# Designing a minibinder against Q56419

The target is the protein with UniProt accession Q56419, and the sequence used here may cover just one domain of it.

Target sequence: MEGRTLEEVQEEVFKRHGVLVPKKELEDLAKALEEAGLLLTEKVEARLKEEEEKLKRERPMRLAGLSYPEGEREARAFLEAFRASYPGEGEEARVLLMPHLEPSRVPEVYGAALAALEKTPPPERIYLVGVAHRPLKEKAAALPVPFQTPFGPALPDLPALQALDALLPFELFNTPLAFREEHSLELPLFFLKGRFPEARVLPLLVARRSPELGEALKVVLRDFPGLLVLAVDLSHVGPRFGDTPLTRTLAEEARRRDLGFLERLAEGEPEAALAFLGANPTRIDGVEVVASLLPLLRERKGKVLAHRLDLEAPTLSAVGAGTLVL

The binding site combines the helices near the target's N-terminus with several loops from later in its chain. The binder is a helical miniprotein of 104 residues.

Starting binder sequence: SMEEKIRELAEKLAKLAQELAELAAQGEDPEELEKKMEEFIRVVLELHELDKEKNNPEAEYWLEMTIELVWEFLDAFREGNVEDAVELLMYIAEAAEFLAEALS

Folding the sequences together gives this model.
């Protein structure tokens, strides 16, 4: 294995997974890093330190003008268009599962979330639980600062966050930089803040399964009631994710796995949902969130409002997205 | 075993990511930097081939994060964003270390 050339390894991986990294691209990358040298490393470290200090005060929008409109008027029209893309009625949610995939790719799934929010009394606060896409120092993290949105700042619920921190065996406020570009919070927050402009937010990330987080949240939610939002995507299939090229059969299997998982959650059986995935292995972007929050999901029945398996034709890959109310 | 193979590759990847950042910072040996970059990509592709380990959920999480970070690293470079690429090497090293730890 160590004696194989890069070309030999790439051919084997391509045959099995359809993934290539052209040699020219590797050479260009090596040249760019060589030319960058010591000054670039020092510049990156200084930038990260400066950004970390800023994140102790506020979290700015990163996706305005890219995934959603920057201006408030245009942002409100954007919400209306997404609601209209889902023709159904919502249901009241105590727990809402919604995606964090690029909104324009699954508009009716976000529309279903908006429909659920229409039926939900305005909460005092929202527990927004996303998936960390950067390493965290602990199993989970929070950032107790305002998150900017086109609808104004989403203010942190400091008393609830402090109560949560006090119940955990680790420091909750541990990795500010992990929030800097975290779309699993920013994209759902746009929709939540647009619908509940007065609600405070607990912005939470999960990296690794933390039973302690779920137990602590169950206690905090009794004293600080609110809406629990799981901002998670579903199946990740195809070469982009280390799998074989997507076929019609594999897409049908991914859809069945997503729906089987969601339906078991809707029956109030989160352990059965996780066991179902263990018997039908695939990458699901929310497993660690669900596994952490079992105490909040047990015996809570609800309904699957929407699902889409979003096809990425250029990569022969797909990502599942769903809306579930409990 | 498959877990031992993944752990060894993860440890190697973490070291390679750190060495790439250090060699880039020193700027002294372009031939060595190119060799390390080629080996880095080869190890990534081997890990990518083996990313179907399903018996250890924590290891699966870190393996998936490592692979995603590598693709972000290549995308940052393709967009001409070398500063972000260097930052992502730092994240890759950390994720690969956690992967190796999960399999210890």
């Amino acid at each position: 294995m160590e004696g194989r050339t890069l070309e030999e390894v790439q051919e084997e991986v391509f045959k099995r997974h359809g993934v290539l990294v052209p040699k020219k691209e590797l050479e260009d990358l090596a040249k760019a890093l060589e030319e960058a040298g010591l000054l670039l490393t020092e510049k990156v470290e200084a930038r990260l330190k400066e950004e970390e200090e800023k994140l102790k005060r506020e979290r700015p929008m990163r996706l305005a003008g890219l995934s959603y409109p920057e201006g408030e008027r245009e942002a409100r029209a954007f919400l209306e268009a997404f609601r209209a893309s889902y023709p159904g009625e919502g249901e009241e949610a105590r727990v809402l599962l919604m995606p964090h995939l690029e909104p324009s790719r699954v508009p009716e799934v976000y529309g279903a979330a908006l429909a659920a929010l229409e039926k939900t009394p305005p909460p005092e606060r929202i527990y927004l639980v996303g998936v960390a896409h950067r390493p965290l120092k602990e199993k989970a993290a929070a950032l107790p600062v305002p998150f900017q949105t086109p609808f104004g700042p989403a203010l942190p619920d400091l008393p609830a966050l402090q109560a949560l921190d006090a119940l955990l065996p680790f420091e909750l406020f541990n990795t500010p930089l992990a929030f800097r570009e975290e779309h699993s919070l920013e994209l759902p927050l746009f929709f939540l803040k647009g619908r509940f402009p007065e609600a405070r937010v607990l912005p939470l990330l999960v990296a690794r399964r933390s039973p302690e987080l779920g137990e602590a949240l169950k206690v905090v939610l009794r004293d600080f009631p609110g809406l629990l939002v799981l901002a998670v995507d579903l199946s990740h299939v195809g070469p982009r994710f280390g799998d074989t090229p997507l076929t019609r059969t594999l897409a049908e299997e991914a859809r069945r796995r997503d729906l089987g998982f969601l339906e078991r959650l809707a029956e109030g059986e989160p352990e059965a949902a996780l066991a179902f995935l263990g018997a039908n292995p695939t990458r699901i972007d929310g497993v660690e969130v669900v596994a952490s929050l079992l105490p909040l999901l047990r015996e809570r029945k609800g309904k699957v409002l929407a699902h889409r398996l979003d096809l990425e034709a250029p990569t022969l890959s797909a990502v599942g997205a769903g809306t579930l109310v409990l | 075993s498959m877990e031992e193979k993944i752990r060894e590759l993860a440890e190697k990847l973490a070291k390679l990511a750190q060495e790439l950042a250090e060699l880039a910072a020193q700027g002294e040996d372009p031939e060595e930097l190119e060799k390390k970059m080629e080996e880095f990509i080869r190890v990534v592709l081997e890990l990518h081939e083996l990313d179907k380990e399903k018996n250890n959920p924590e290891a699966e999480y870190w393996l998936e994060m490592t692979i995603e970070l590598v693709w972000e690293f290549l995308d940052a470079f393709r967009e001409g964003n070398v500063e972000d690429a260097v930052e992502l090497l730092m994240y890759i090293a950390e994720a690969a270390e956690f992967l190796a730890e999960a399999l210890s």

All structures and outcomes here are model predictions, so experiments could show something different.

In the starting design, binder helix 2 lies along the target's N-terminal helices, meeting hydrophobic residues such as target V13, L26 and L29. Binder helices 3 and 4 also reach the loop carrying target R134 and P135. Mutations always refer to the binder, and each variant is made from, and compared with, the best design so far.

## Charged neighbors of helices 4 and 2

With L88->K applied, predicted binding to the target is maintained. The original leucine, in binder helix 4, only grazes target R134. The lysine forms a salt bridge with target E181 but also brings its positive charge near R134, so attraction and repulsion may cancel. The binder shifts on the target as well, rearranging contacts around the end of its first helix. The mutation is not kept.

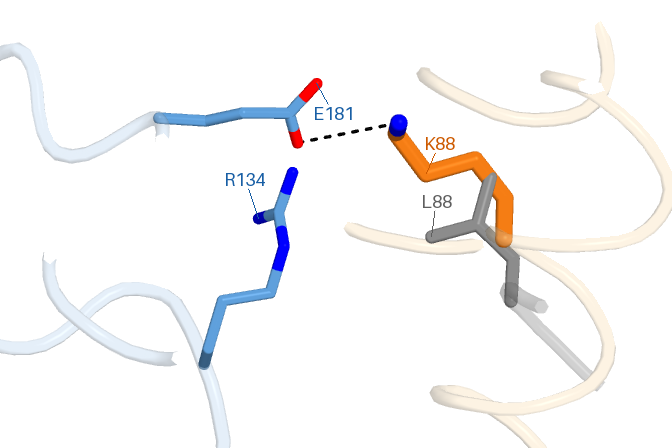
L88->K beside target R134 and E181, with the old side chain in gray, the new one in orange and target residues in blue. Each close-up shows one of several predicted models, with close polar atoms joined by dashes; the text follows the consensus of the predictions, so the two can differ.

For E34->K, the computed call is no real difference. This helix 2 glutamate sits close to another acid, target E27, while the lysine only brushes target A30. Removing a like-charge pair should help in principle, but the salt bridges from binder E64 to target R283 and from binder R78 to target E25 disappear too, which may offset any benefit. The starting design remains the best so far.

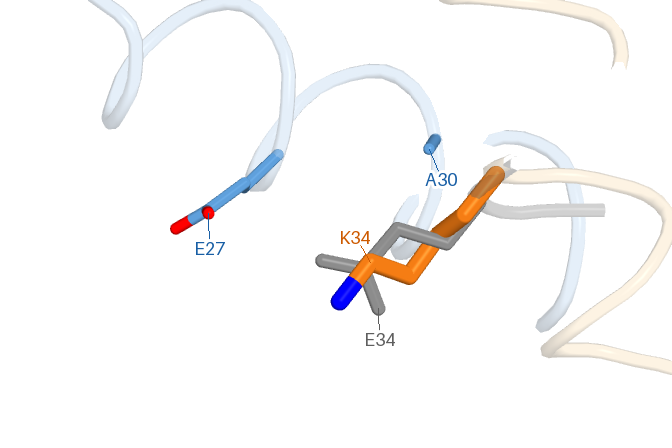
E34->K with target E27 and A30.

## The end of helix 2 and the loop around target G242

The modeled complex suggests that H48->Y with D51->T leaves binding about where it is in the starting design. At the end of binder helix 2, the histidine rests against target H17 and G242, and the tyrosine here retains only G242. In the following binder loop, the threonine loses the aspartate's faint contact with target F241 and G242. The larger ring finds no new partners in this variant, and the pair is set aside.

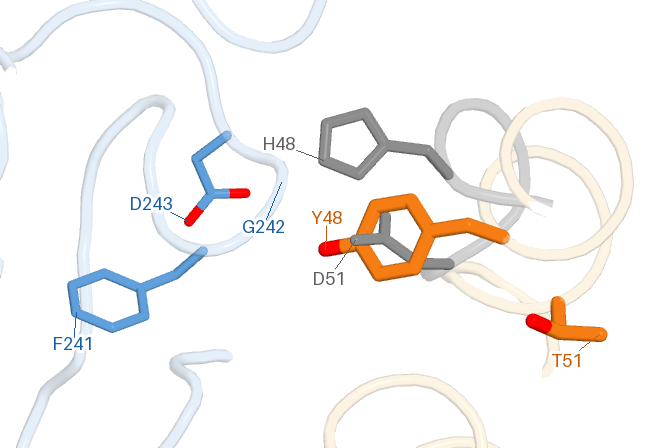
H48->Y and D51->T with target F241, G242 and D243, the old binder overlaid on the new pose.

The predicted outcome of H48->Y with F98->M is an improvement in binding. This time the tyrosine keeps the histidine's neighbors, target H17 and G242, adds target V13, V19 and P239, and hydrogen bonds to the P239 backbone. In binder helix 4, the methionine gives up the phenylalanine's contact with target P135 and has no stable partner.

A large ring tipped with a hydroxyl suits a spot that offers both nonpolar side chains and exposed backbone, so the tyrosine is the likelier source of the gain. Neither mutation is tested alone, however, and the previous variant shows that tyrosine does not always settle this way. Both mutations are carried forward.

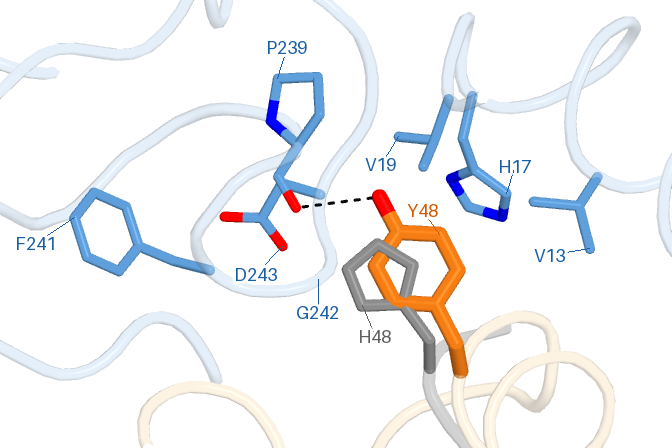
H48->Y among target V13, H17, V19, P239, F241, G242 and D243.

With D51->T and K54->M applied, binding is expected to weaken. Both lie in the loop between binder helices 2 and 3. The threonine gains a hydrogen bond to the backbone of target G242, where the aspartate has no lasting contact, and the methionine loses the lysine's light touch on target P281. Elsewhere, the backbone hydrogen bond between binder A24 and target L38 is lost, as is the contact of binder E58 with target R208. The altered loop may seat the helices less well, at a cost the new bond does not cover. Neither mutation is kept.

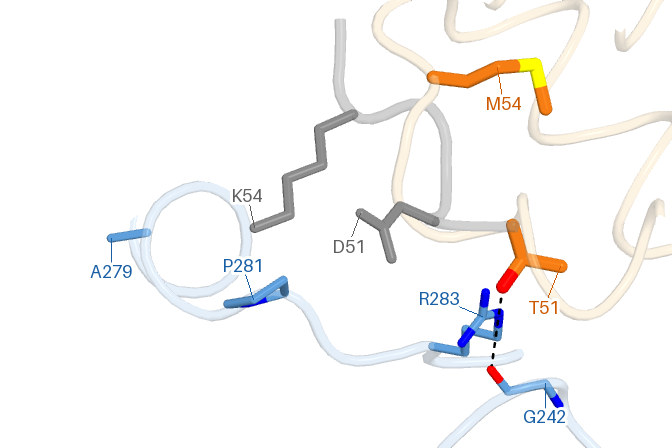
D51->T and K54->M with target G242, A279, P281 and R283.

## Either side of the turn between helices 1 and 2

For L33->I, the prediction is essentially unchanged binding. Early in binder helix 2, the leucine lies against target L33 and E34, whereas the isoleucine meets target A30 and E34. This looks like an even trade between similarly sized hydrophobic side chains on the same target helix. The leucine stays.

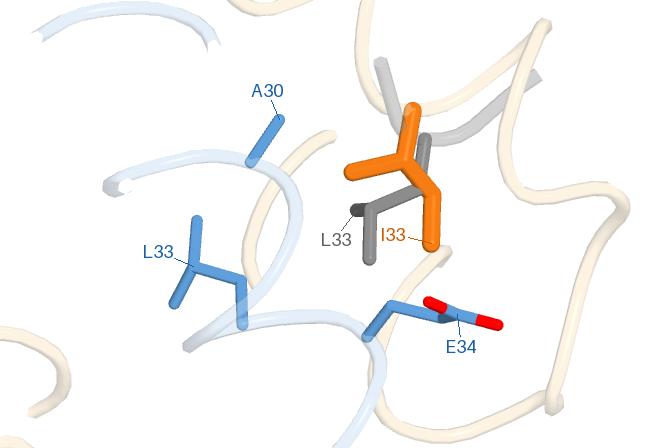
Binder L33->I against target A30, L33 and E34.

The model suggests that E22->K does not change binding relative to the best design so far. The glutamate in binder helix 1 makes no consistent contact, and the lysine only skims target T41 and E45. Its charge complements E45, but no salt bridge forms, so the position is probably too peripheral to matter much. The mutation is dropped.

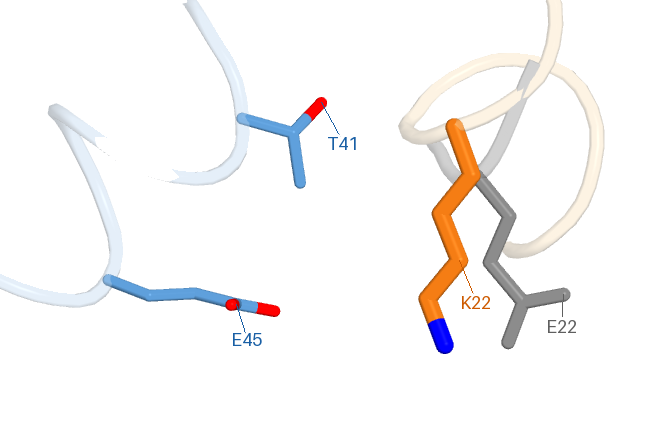
E22->K near target T41 and E45.

## Helix 3 and the loop leading into it

The computed outcome of K52->R with E64->Q is better engagement of the target. In the binder loop, the lysine contacts target G242, while the arginine has no settled partner. In helix 3, the glutamate forms a salt bridge with target R283, and the glutamine instead lies against target F241. Binder E60 also picks up a contact with target T282.

A neutral amide may be easier to accommodate beside an aromatic ring than a carboxylate is. Still, the contacts do not clearly explain the gain, and it cannot be assigned to either mutation. Both join Y48 and M98 in the best design so far.

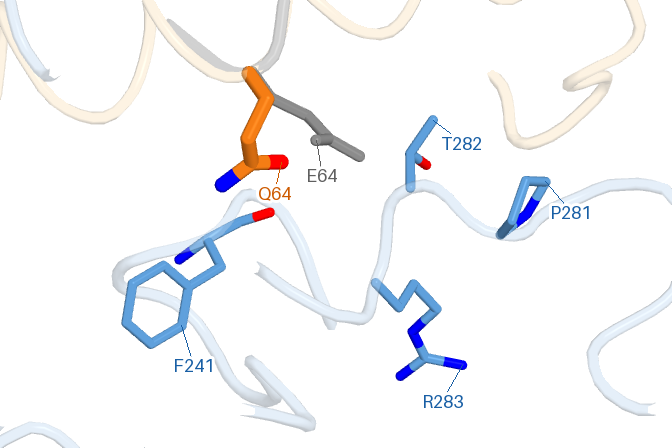
E64->Q with target F241, P281, T282 and R283.

## Helix 2 along the target's N-terminal helices

With M37->L applied, modeled binding holds steady. The methionine sits against target L26 and L29, and the leucine keeps both while adding target A30. Either nonpolar side chain seems to serve this hydrophobic patch. Farther away, binder K12 gains a salt bridge with target E2, while binder Q64 loses touch with target F241. The methionine is retained.

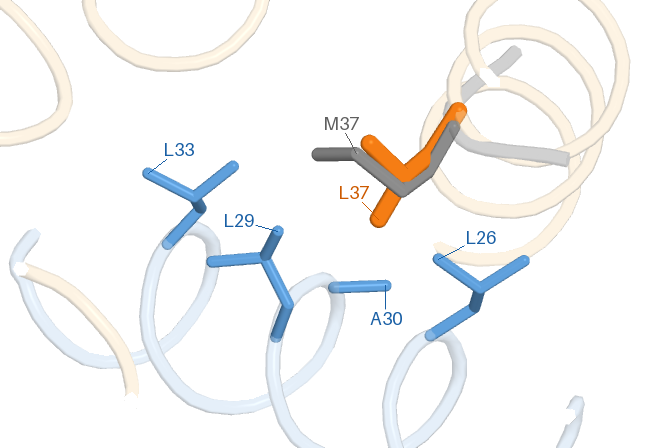
M37->L with target L26, L29, A30 and L33.

For L45->T, E46->S and E53->T together, the predicted call is worse binding. Binder L45 nestles against target Q10 and V13, and the smaller threonine trades these for a hydrogen bond to the backbone of target G18. Binder E46 forms a salt bridge with target R4 and touches target V9, neither of which the serine preserves. At binder loop position 53, previously out of contact, the threonine just reaches target N280.

Neighboring binder residues also lose contacts, E38 and R42 with target L6, and I41 with target L26. Short polar side chains probably fill this face of helix 2 poorly, though the share of each mutation is unknown. All three are discarded.

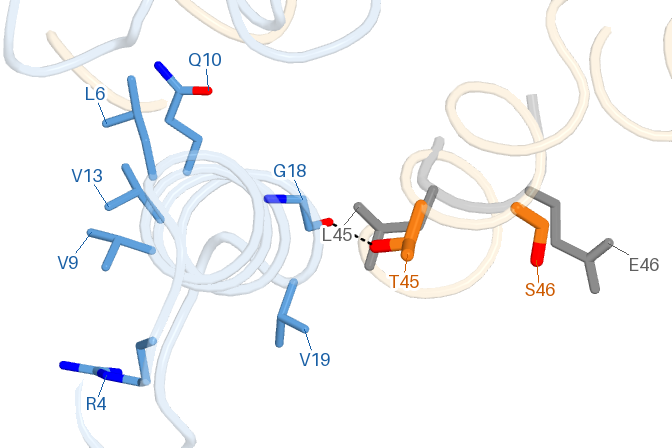
L45->T and E46->S with target R4, L6, V9, Q10, V13, G18 and V19.

The modeled complex suggests that L33->I with L74->M neither tightens nor loosens binding. The isoleucine keeps target E34 but gives up the leucine's contacts with target A30 and L33. In binder helix 3, L74 hardly reaches target V21, whereas the longer methionine settles against target V21 and L29. Meanwhile, binder I41 loses target V21 and binder M37 loses target L29, so hydrophobic contact seems to be redistributed more than increased. The pair is not adopted.

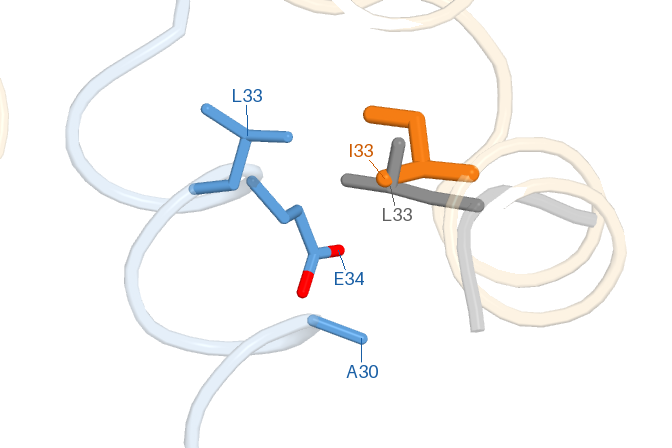
Binder L33->I beside target A30, L33 and E34.

## The ends of helices 1 and 4

The predicted outcome of A25->G, Q26->D and L33->I is no appreciable change in binding. At binder position 25, alanine and glycine both make only glancing contact around target G37 and L38. The aspartate loses the glutamine's slight contact with target L38, and the isoleucine holds target A30 and E34 but not target L33. The end of helix 1 apparently has little to lose, and isoleucine again seems tolerated. None of the three is carried forward from this variant.

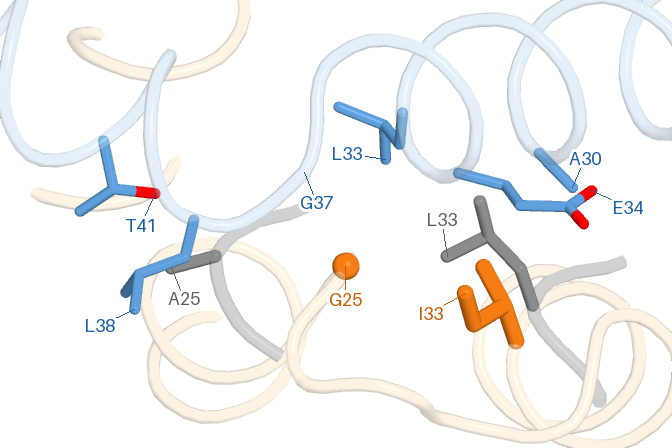
Binder L33->I and A25->G with target A30, L33, E34, G37, L38 and T41.

With A25->G and M98->R applied, predicted binding is slightly enhanced. The glycine, like the alanine, only skirts target G37, L38 and T41. In helix 4, where the methionine has no regular partner, the arginine hydrogen bonds to the backbone of target L136, although it also approaches the like charge of target R208.

The arginine is the more plausible contributor, since the glycine changes little locally and also appears in the preceding neutral variant, but it is not tested alone. Repulsion from target R208 may limit the gain, as may the lost contacts of binder Q64 and I67 with target F241 and G242. Both mutations are kept.

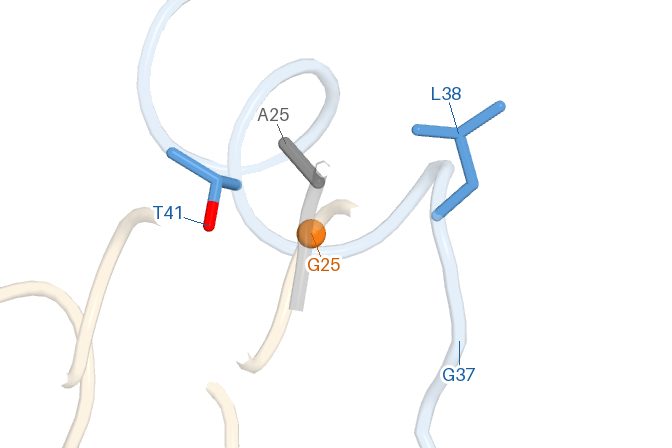
A25->G with target G37, L38 and T41.

For Q26->D alone, the computed verdict is no difference. Glutamine and aspartate both lie at the fringe of target L38, so the added charge seems to find nothing to pair with. Binder helix 1 gains contacts with target M1 while helix 2 loses others, including the hydrogen bond from binder R42 to the backbone of target R4. The glutamine stays.

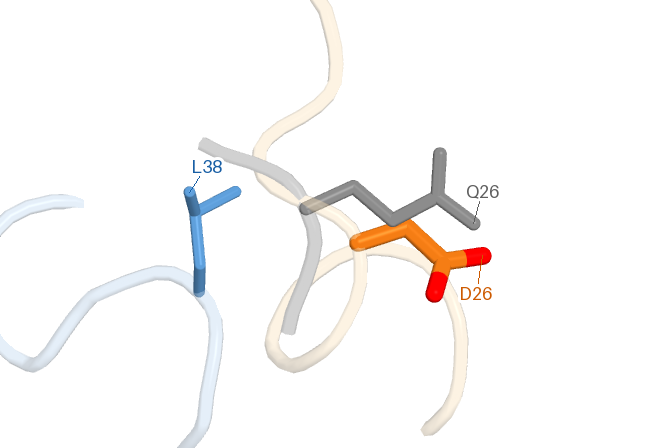
Q26->D next to target L38.

## The interface as a whole

The best design overall carries A25->G, H48->Y, K52->R, E64->Q and F98->R, the last by way of methionine. It is predicted to bind far better than the starting design, and its interface is modeled with confidence.

Final binder sequence: SMEEKIRELAEKLAKLAQELAELAGQGEDPEELEKKMEEFIRVVLELYELDREKNNPEAEYWLQMTIELVWEFLDAFREGNVEDAVELLMYIAEAAERLAEALS

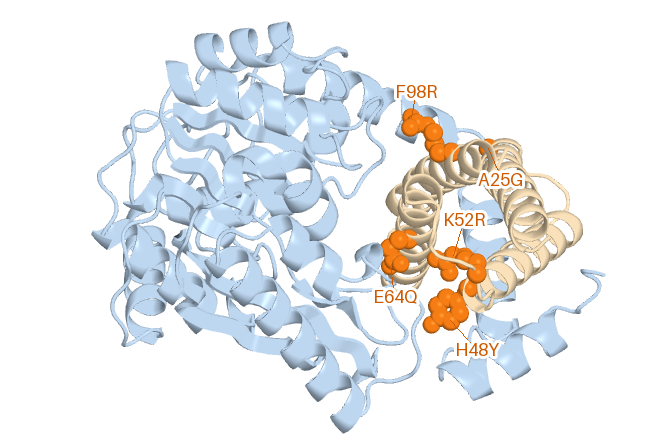
The whole final complex, with the target in pale blue, the binder in pale orange and the side chains that differ from the start as orange spheres.

The predictions favor a hydrophobic stripe along binder helix 2, formed by L33, M37, I41 and L45, with isoleucine tolerated at 33 and leucine at 37. Beside it, binder E38, E46 and E49 pair with target K23, R4 and R16. At binder position 48, the favored designs have a tyrosine that spans target V13, H17 and V19 and bonds to the backbone of target P239.

On binder helices 3 and 4, the large side chains of Y61, W62, M65 and Y91 cover target R134, P135 and R208, while binder W71 and F77 meet target V19 and L29. The binder acids E58, E72, D75 and E87 pair with target arginines. These positions are never varied, so their roles are inferred from the modeled structure. Neutral glutamine at binder position 64 and arginine at 98 accompany predicted gains, the latter a slight one, each alongside another mutation.

The predictions argue against shrinking binder L45 and E46 to small polar residues, and against replacing the charged loop residues D51 and K54 with threonine and methionine, though both warnings come from combined mutations. New charges at binder positions 22, 26, 34 and 88 bring no predicted benefit. Overall, the models favor hydrogen bonds that come with close nonpolar contact over those gained at its expense.